The target was the UPF0250 protein C41B8_10313 from Gammaproteobacteria, with the sequence: MSDTHDETLLEFPCEFAIKAFGRHGTAFEQTVYTLIKAHAPELTTGDLSSRESSGGRYIAVTASINAKSKAQLDAIYKDLSDHEQVLMSL

The starting design was a helical minibinder of 91 residues: SAEEKLMEFVIQFGIDLLNKHAPKMSRKALRRMIERFSSGKLLPFKKFEKEVEKVRKANGVSVSKKDFGHFVFDAREIAEEIIKLKKRFAQ

Predicted starting complex, target first:
């Protein structure tokens, strides 16, 4: 995620879809919800959706938020990156 | 392999994200862009932005300033994560 000492072209606030990838069967949706809600308190379970990989081994969880700032996004991505159950986040 | 399946899963999600903000770009063009930008080191932001603009222009695609901002952000995140995955798979 990154070397995000950086610039962005995003103009805040903006709607933003955060995607996190993990292994199926680990209560991964709940993990992603908890990590993002810490920084986006208005998040509800209705703002999440998920999709399994074709082999069913992996799951992608998408969380839709109204991102307020780059700092908010950076904090979310750092927490996702630090969690061992999160294989990747976009 | 499991690694190839994860990579393909990530690439397809990346194409979906990019297509949201540039719906006139073909999925093949988006995939080629992802593969190009994840083939080596991640470009510094200003160079990355210029290269994305070149790709947009080469495909004849006009996007709003807002959509271009999302597109560049997403494209760079996708490239970075694929580079990281490739490094993990090489271990």
């Amino acid at each position: 995620m990154s070397d995000t000492h950086d610039e962005t072209l995003l103009e805040f606030p903006c709607e933003f879809a955060i995607k996190a990838f993990g292994r199926h069967g680990t209560a991964f949706e709940q993990t992603v919800y908890t990590l993002i809600k810490a920084h986006a308190p208005e998040l509800t379970t209705g703002d999440l959706s998920s999709r399994e990989s074709s082999g069913g081994r992996y799951i992608a969880v998408t969380a839709s938020i109204n991102a307020k700032s780059k700092a908010q996004l950076d904090a979310i991505y750092k927490d996702l990156s630090d969690h061992e159950q999160v294989l990747m986040s976009l | 392999s499991a690694e190839e399946k994860l990579m393909e899963f990530v690439i397809q999600f990346g194409i979906d994200l990019l297509n949201k903000h540039a719906p006139k770009m073909s999925r093949k063009a988006l995939r080629r862009m992802i593969e190009r930008f994840s083939s080596g080191k991640l470009l510094p932001f200003k160079k990355f932005e210029k290269e994305v603009e070149k790709v947009r222009k080469a495909n004849g695609v006009s996007v709003s300033k807002k959509d271009f901002g999302h597109f560049v952000f997403d494209a760079r995140e996708i490239a970075e994560e694929i580079i990281k995955l490739k490094k993990r798979f090489a271990q």

The site combined the target's strands with its N-terminal loop. Binder helix 1 lay across the strands, over target Lys19, Phe21, Arg51 and Tyr58. Helices 3 and 4 met the loop around target Leu9, and helix 4 continued past the target's C-terminal Leu90. Every structure and effect described here came from computational prediction, and none was measured.

The first trial changed arginine 88 to proline in binder helix 4 and was predicted to be tolerated. The arginine had hydrogen-bonded to the backbone of target Leu87, whereas proline made no lasting contact, so that bond seemed dispensable. The starting design remained the running best.

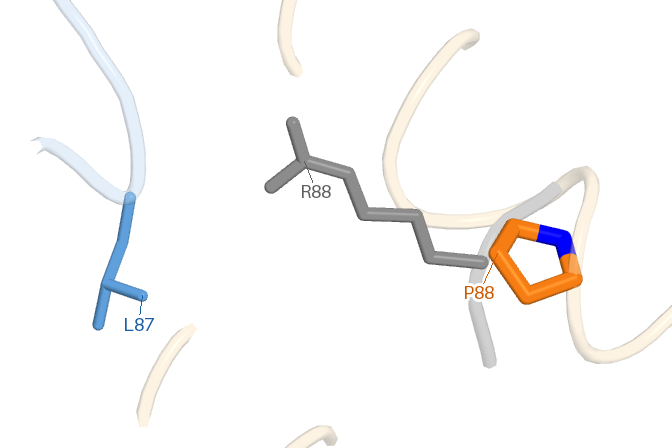
Arginine 88 to proline beside target Leu87, with the old side chain in gray, the new one in orange and the target in blue. Dashes in these pictures mark polar contacts in a single prediction; the discussion ignores those that don't recur across predictions.

Changing lysine 65 to histidine, also in helix 4, left predicted binding about the same. A salt bridge to target Glu11 became a hydrogen bond to the same residue, apparently an adequate substitute. The change was not kept.

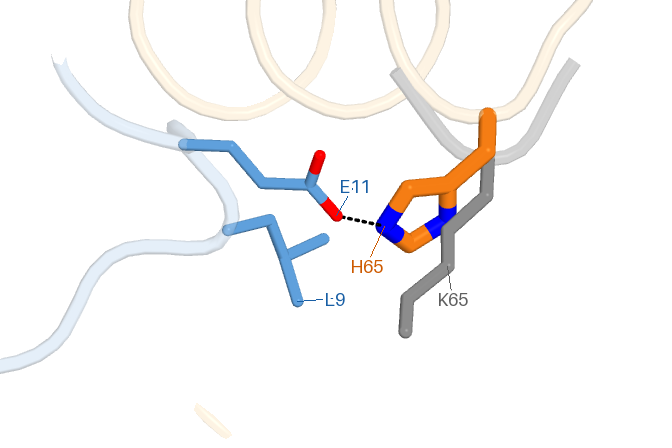
Lysine 65 to histidine, with target Leu9 and Glu11.

Arginine 76 to lysine was predicted to be neutral and was set aside. From helix 4, arginine had formed salt bridges with target Asp3 and Asp6, which lysine did not maintain despite its like charge. Those pairings probably contributed little.

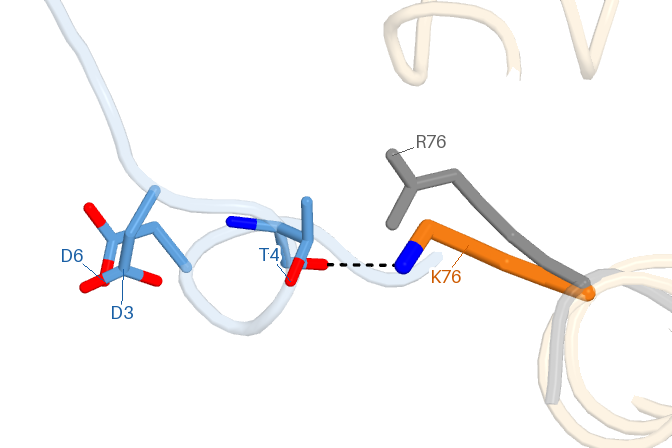
Arginine 76 to lysine, with target Asp3, Thr4 and Asp6.

With the change of lysine 5 to glutamate in helix 1, the design was expected to be a far stronger binder. Lysine had found no stable partner. Glutamate settled against the target's loop and Tyr58, hydrogen-bonding to Ser53 and the backbone of Gly55, Gly56 and Arg57, and forming a salt bridge with Arg57. A carboxylate can accept hydrogen bonds from backbone amides, as lysine's ammonium group cannot, which likely explained the gain. This became the running best.

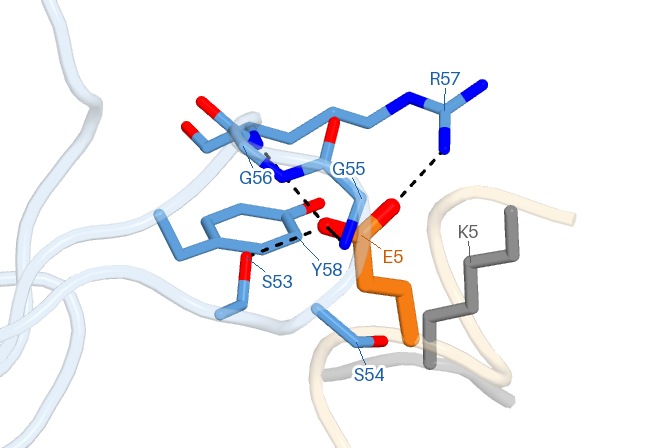
Lysine 5 to glutamate, with target Ser53 through Tyr58.

Shortening glutamate 80 to aspartate in helix 4 made no clear difference to predicted binding. Glutamate had only grazed target Met1, and aspartate kept the negative charge without any persistent contact. Glutamate stayed.

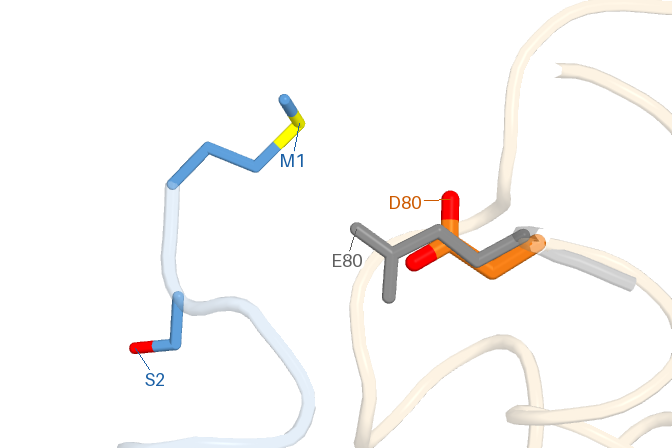
Glutamate 80 to aspartate, with target Met1 and Ser2.

Phenylalanine 9 to isoleucine was predicted to be severely damaging and was rejected. This helix 1 ring had covered target Phe21, Arg51 to Ser53, and Tyr58 to Ala60. Isoleucine reached only Phe21, Ser53 and Ala60. Hydrophobicity alone seemed insufficient where a broad, flat side chain could span neighbouring strands.

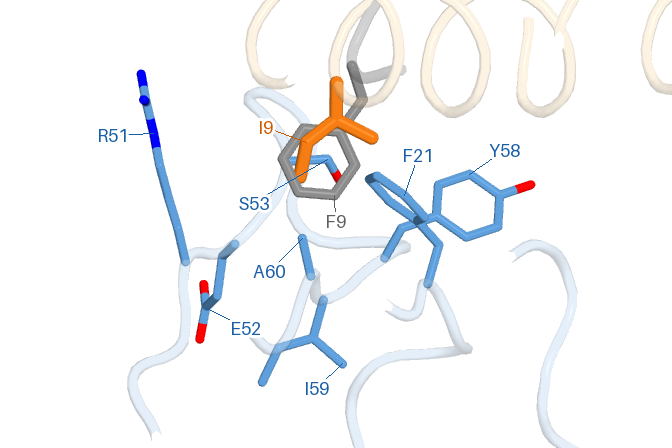
Phenylalanine 9 to isoleucine, with target residues including Phe21, Ser53, Tyr58 and Ala60.

After the change of glutamate 80 to arginine, the design was predicted to bind more tightly and became the running best. Arginine gave up the slight touch on target Met1 and held no contact of its own, although binder Glu77 now rested against target Leu90. Glu80 had lain near target Asp3 in the starting design, so relief of charge repulsion was a plausible cause. Aspartate would have offered no such relief.

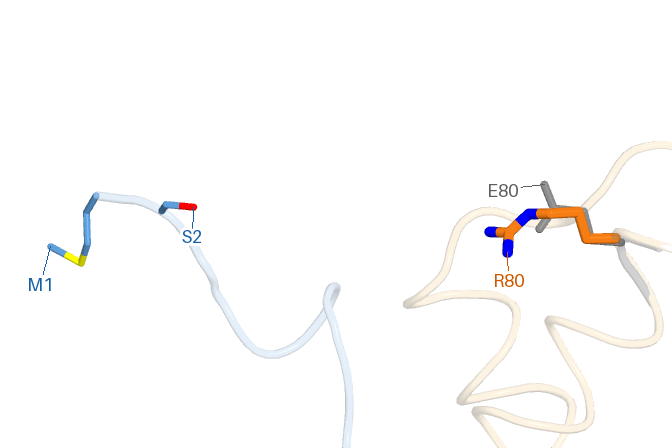
Glutamate 80 to arginine, with target Met1 and Ser2.

Glutamate 77 to arginine, one turn back along helix 4, was predicted to be advantageous and was carried forward. Glutamate had simply leaned on target Leu90. Arginine kept that contact, reached target Tyr77 and hydrogen-bonded to both the side chain and backbone of target Ser89. Its length and donor groups apparently outweighed losses elsewhere, including a salt bridge between binder Asp74 and target Lys19.

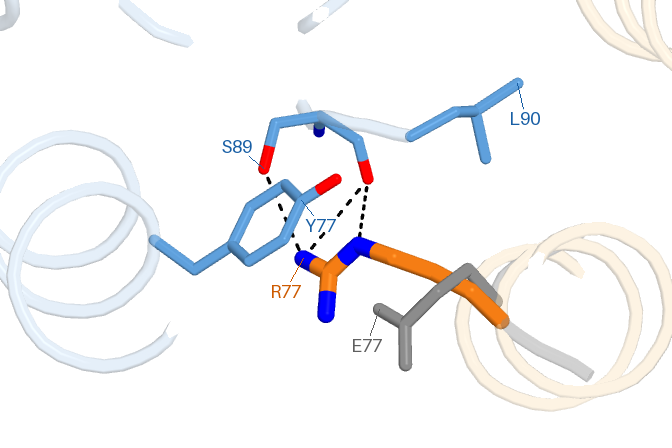
Glutamate 77 to arginine, with target Tyr77, Ser89 and Leu90.

Changing glycine 69 to isoleucine in helix 4 gave what was expected to be a weaker binder. Isoleucine pressed on target Leu9 and Leu10, which glycine had scarcely reached, but binder Glu49, Phe68 and Val72 all lost their hold on Leu9. The added bulk may have pushed the loop out of its seat. Glycine was retained.

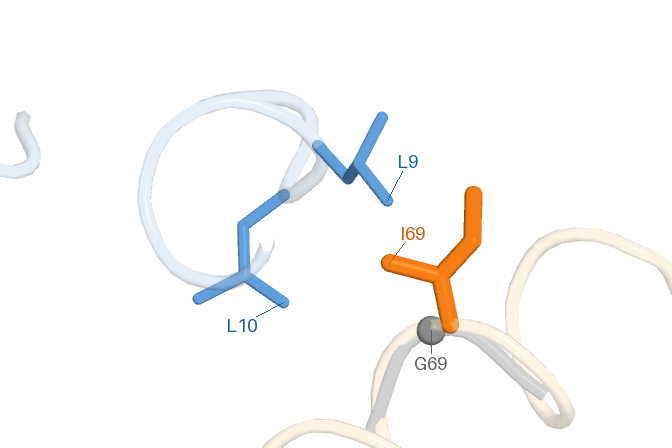
Glycine 69 to isoleucine, with target Leu9 and Leu10.

Arginine 80 to tryptophan was predicted to be tolerated, leaving the running best unchanged. Unlike arginine, tryptophan lay against target Asp3 and hydrogen-bonded to it. That a neutral ring served as well as a cation suggested that the absence of negative charge mattered most here.

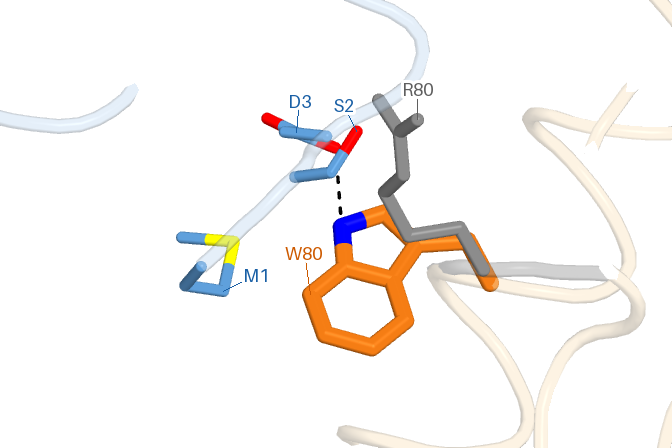
Arginine 80 to tryptophan, with target Met1, Ser2 and Asp3.

The variant taking glutamate 81 to arginine was predicted to bind more weakly and was dropped. Both side chains extended from helix 4 onto target Met88 and Leu90, and some packing was even added elsewhere. The contacts did not explain the decline.

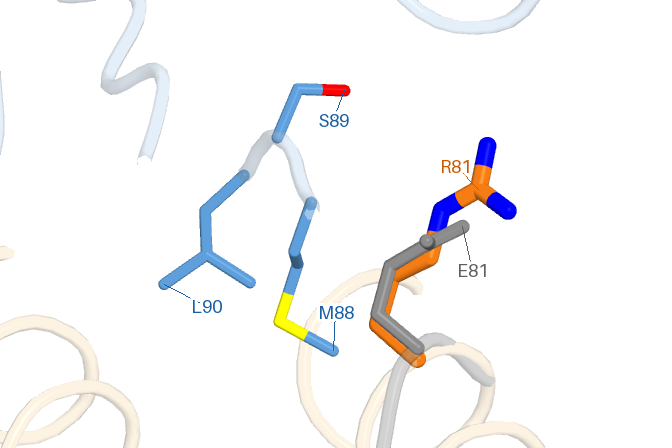
Glutamate 81 to arginine, with target Met88, Ser89 and Leu90.

Phenylalanine 13 to glutamate, in helix 1, was predicted to be advantageous and gave a new running best. The ring had lain against target Lys19, Phe21, Arg51 and Ala60. Glutamate preserved most of that packing and formed salt bridges with Lys19 and Arg51. Several contacts shifted elsewhere, but the simplest reading was that this basic patch preferred a complementary charge to a nonpolar cover.

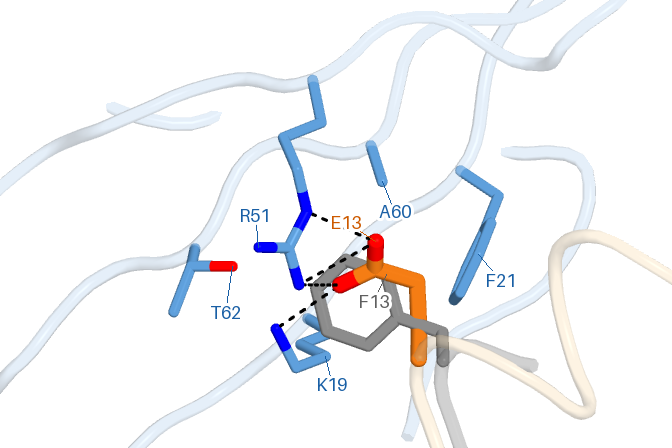
Phenylalanine 13 to glutamate, with target Lys19, Phe21, Arg51, Ala60 and Thr62.

Predicted binding held level on changing leucine 6 to tyrosine, and leucine was kept. Both residues reached from helix 1 to target Phe21 and Tyr58. Tyrosine also touched target Leu87, while binder Arg88 lost its hydrogen bond there. The position appeared to have room for a ring without needing one.

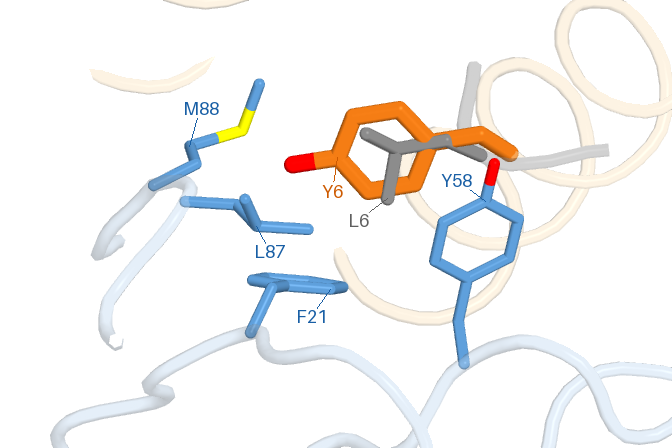
Leucine 6 to tyrosine, with target Phe21, Tyr58, Leu87 and Met88.

A much weaker binder was expected from glycine 14 to tryptophan, which was discarded. Glycine had only brushed target Leu90, whereas the indole contacted both Met88 and Leu90. Meanwhile binder Leu6 parted from target Phe21, and binder Phe73 from target Thr8. So large a side chain probably disturbed the seating of helix 1 on the strands.

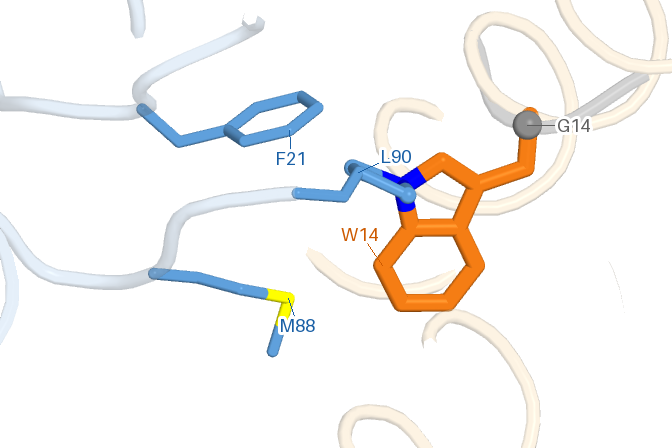
Glycine 14 to tryptophan, with target Phe21, Met88 and Leu90.

Lysine 46 to histidine, in helix 3, was predicted to have little effect and was not adopted. Neither residue engaged the target consistently.

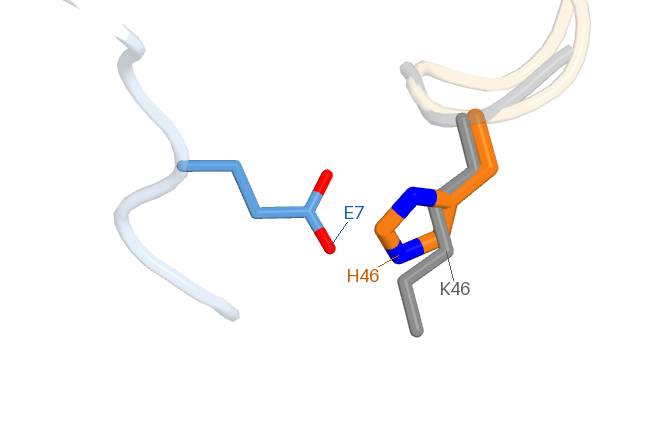
Lysine 46 to histidine, with target Glu7.

Changing glutamate 49 to lysine in the same helix was predicted to be tolerated, and the running best stood. Either side chain rested on target Leu9, presumably through its methylene groups, which would make the terminal charge unimportant.

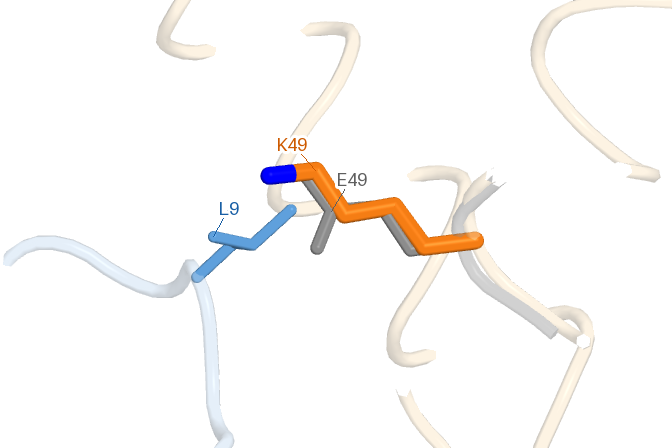
Glutamate 49 to lysine, with target Leu9.

Phenylalanine 73 to tyrosine, in helix 4, yielded a design expected to bind about equally well. The ring stayed on target Leu10 and Phe16 and traded contact with Thr8 for packing and a hydrogen bond at Glu7. The exchange seemed even and was not carried forward.

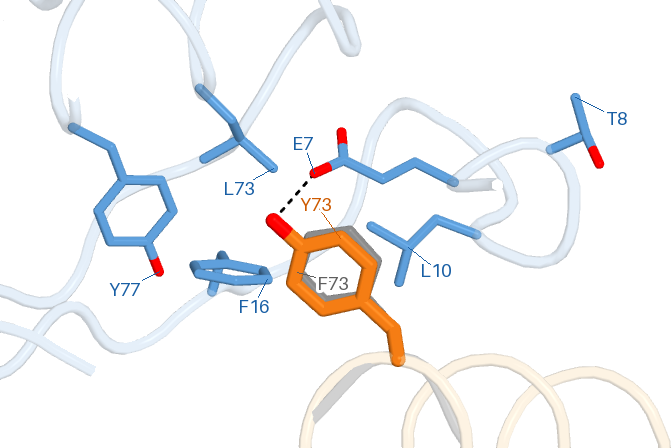
Phenylalanine 73 to tyrosine, with target residues including Glu7, Thr8, Leu10 and Phe16.

Phenylalanine 73 to valine was also predicted to be tolerated, without displacing the running best. Valine lost target Thr8 and Phe16 but kept Leu10 and picked up Leu9. Every residue tried here touched Leu10, suggesting that modest nonpolar contact with the loop sufficed.

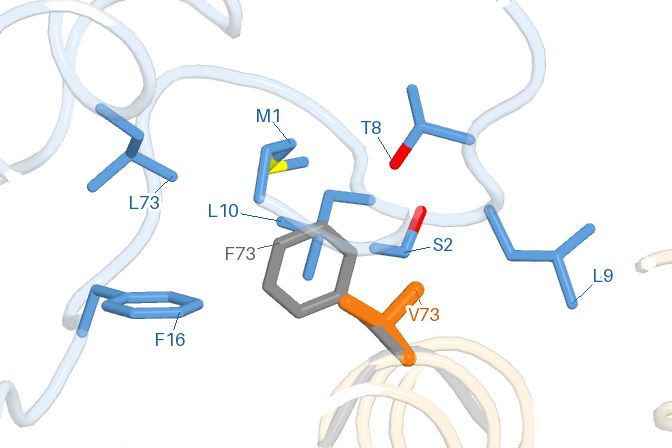
Phenylalanine 73 to valine, with target residues including Thr8, Leu9, Leu10 and Phe16.

The best design overall combined lysine 5 to glutamate, phenylalanine 13 to glutamate, glutamate 77 to arginine and glutamate 80 to arginine. Its interface was modelled with confidence, and it was predicted to bind far more tightly than the start.

Its sequence was: SAEEELMEFVIQEGIDLLNKHAPKMSRKALRRMIERFSSGKLLPFKKFEKEVEKVRKANGVSVSKKDFGHFVFDARRIAREIIKLKKRFAQ

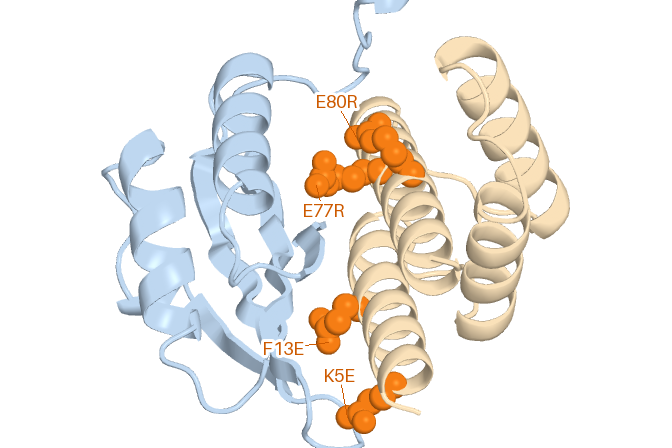
The final complex, with the target in pale blue, the binder in pale orange and the side chains that differ from the start as orange spheres.

Against this target, the predictions favored above all a helix 1 matched to the strands and their adjoining loop. That meant glutamate at binder position 5 for the target loop from Ser53 to Arg57, a broad aromatic ring at position 9, and glutamate at position 13 for target Lys19 and Arg51. Nonpolar side chains at binder positions 6, 10 and 17 completed that face, although only position 6 was varied. On helix 4, the predictions favored a long hydrogen-bond donor such as arginine at position 77 to reach target Ser89, a non-acidic residue at 80, and glutamate over arginine at 81.

Binder positions 6, 46, 49, 65, 73, 76 and 88 accepted the alternatives tried. The changes to avoid, by these predictions, were trading the ring at position 9 for a smaller branched side chain, placing lysine at 5 or arginine at 81, and adding bulk at binder Gly14 or Gly69, where new local contacts came at the cost of packing elsewhere.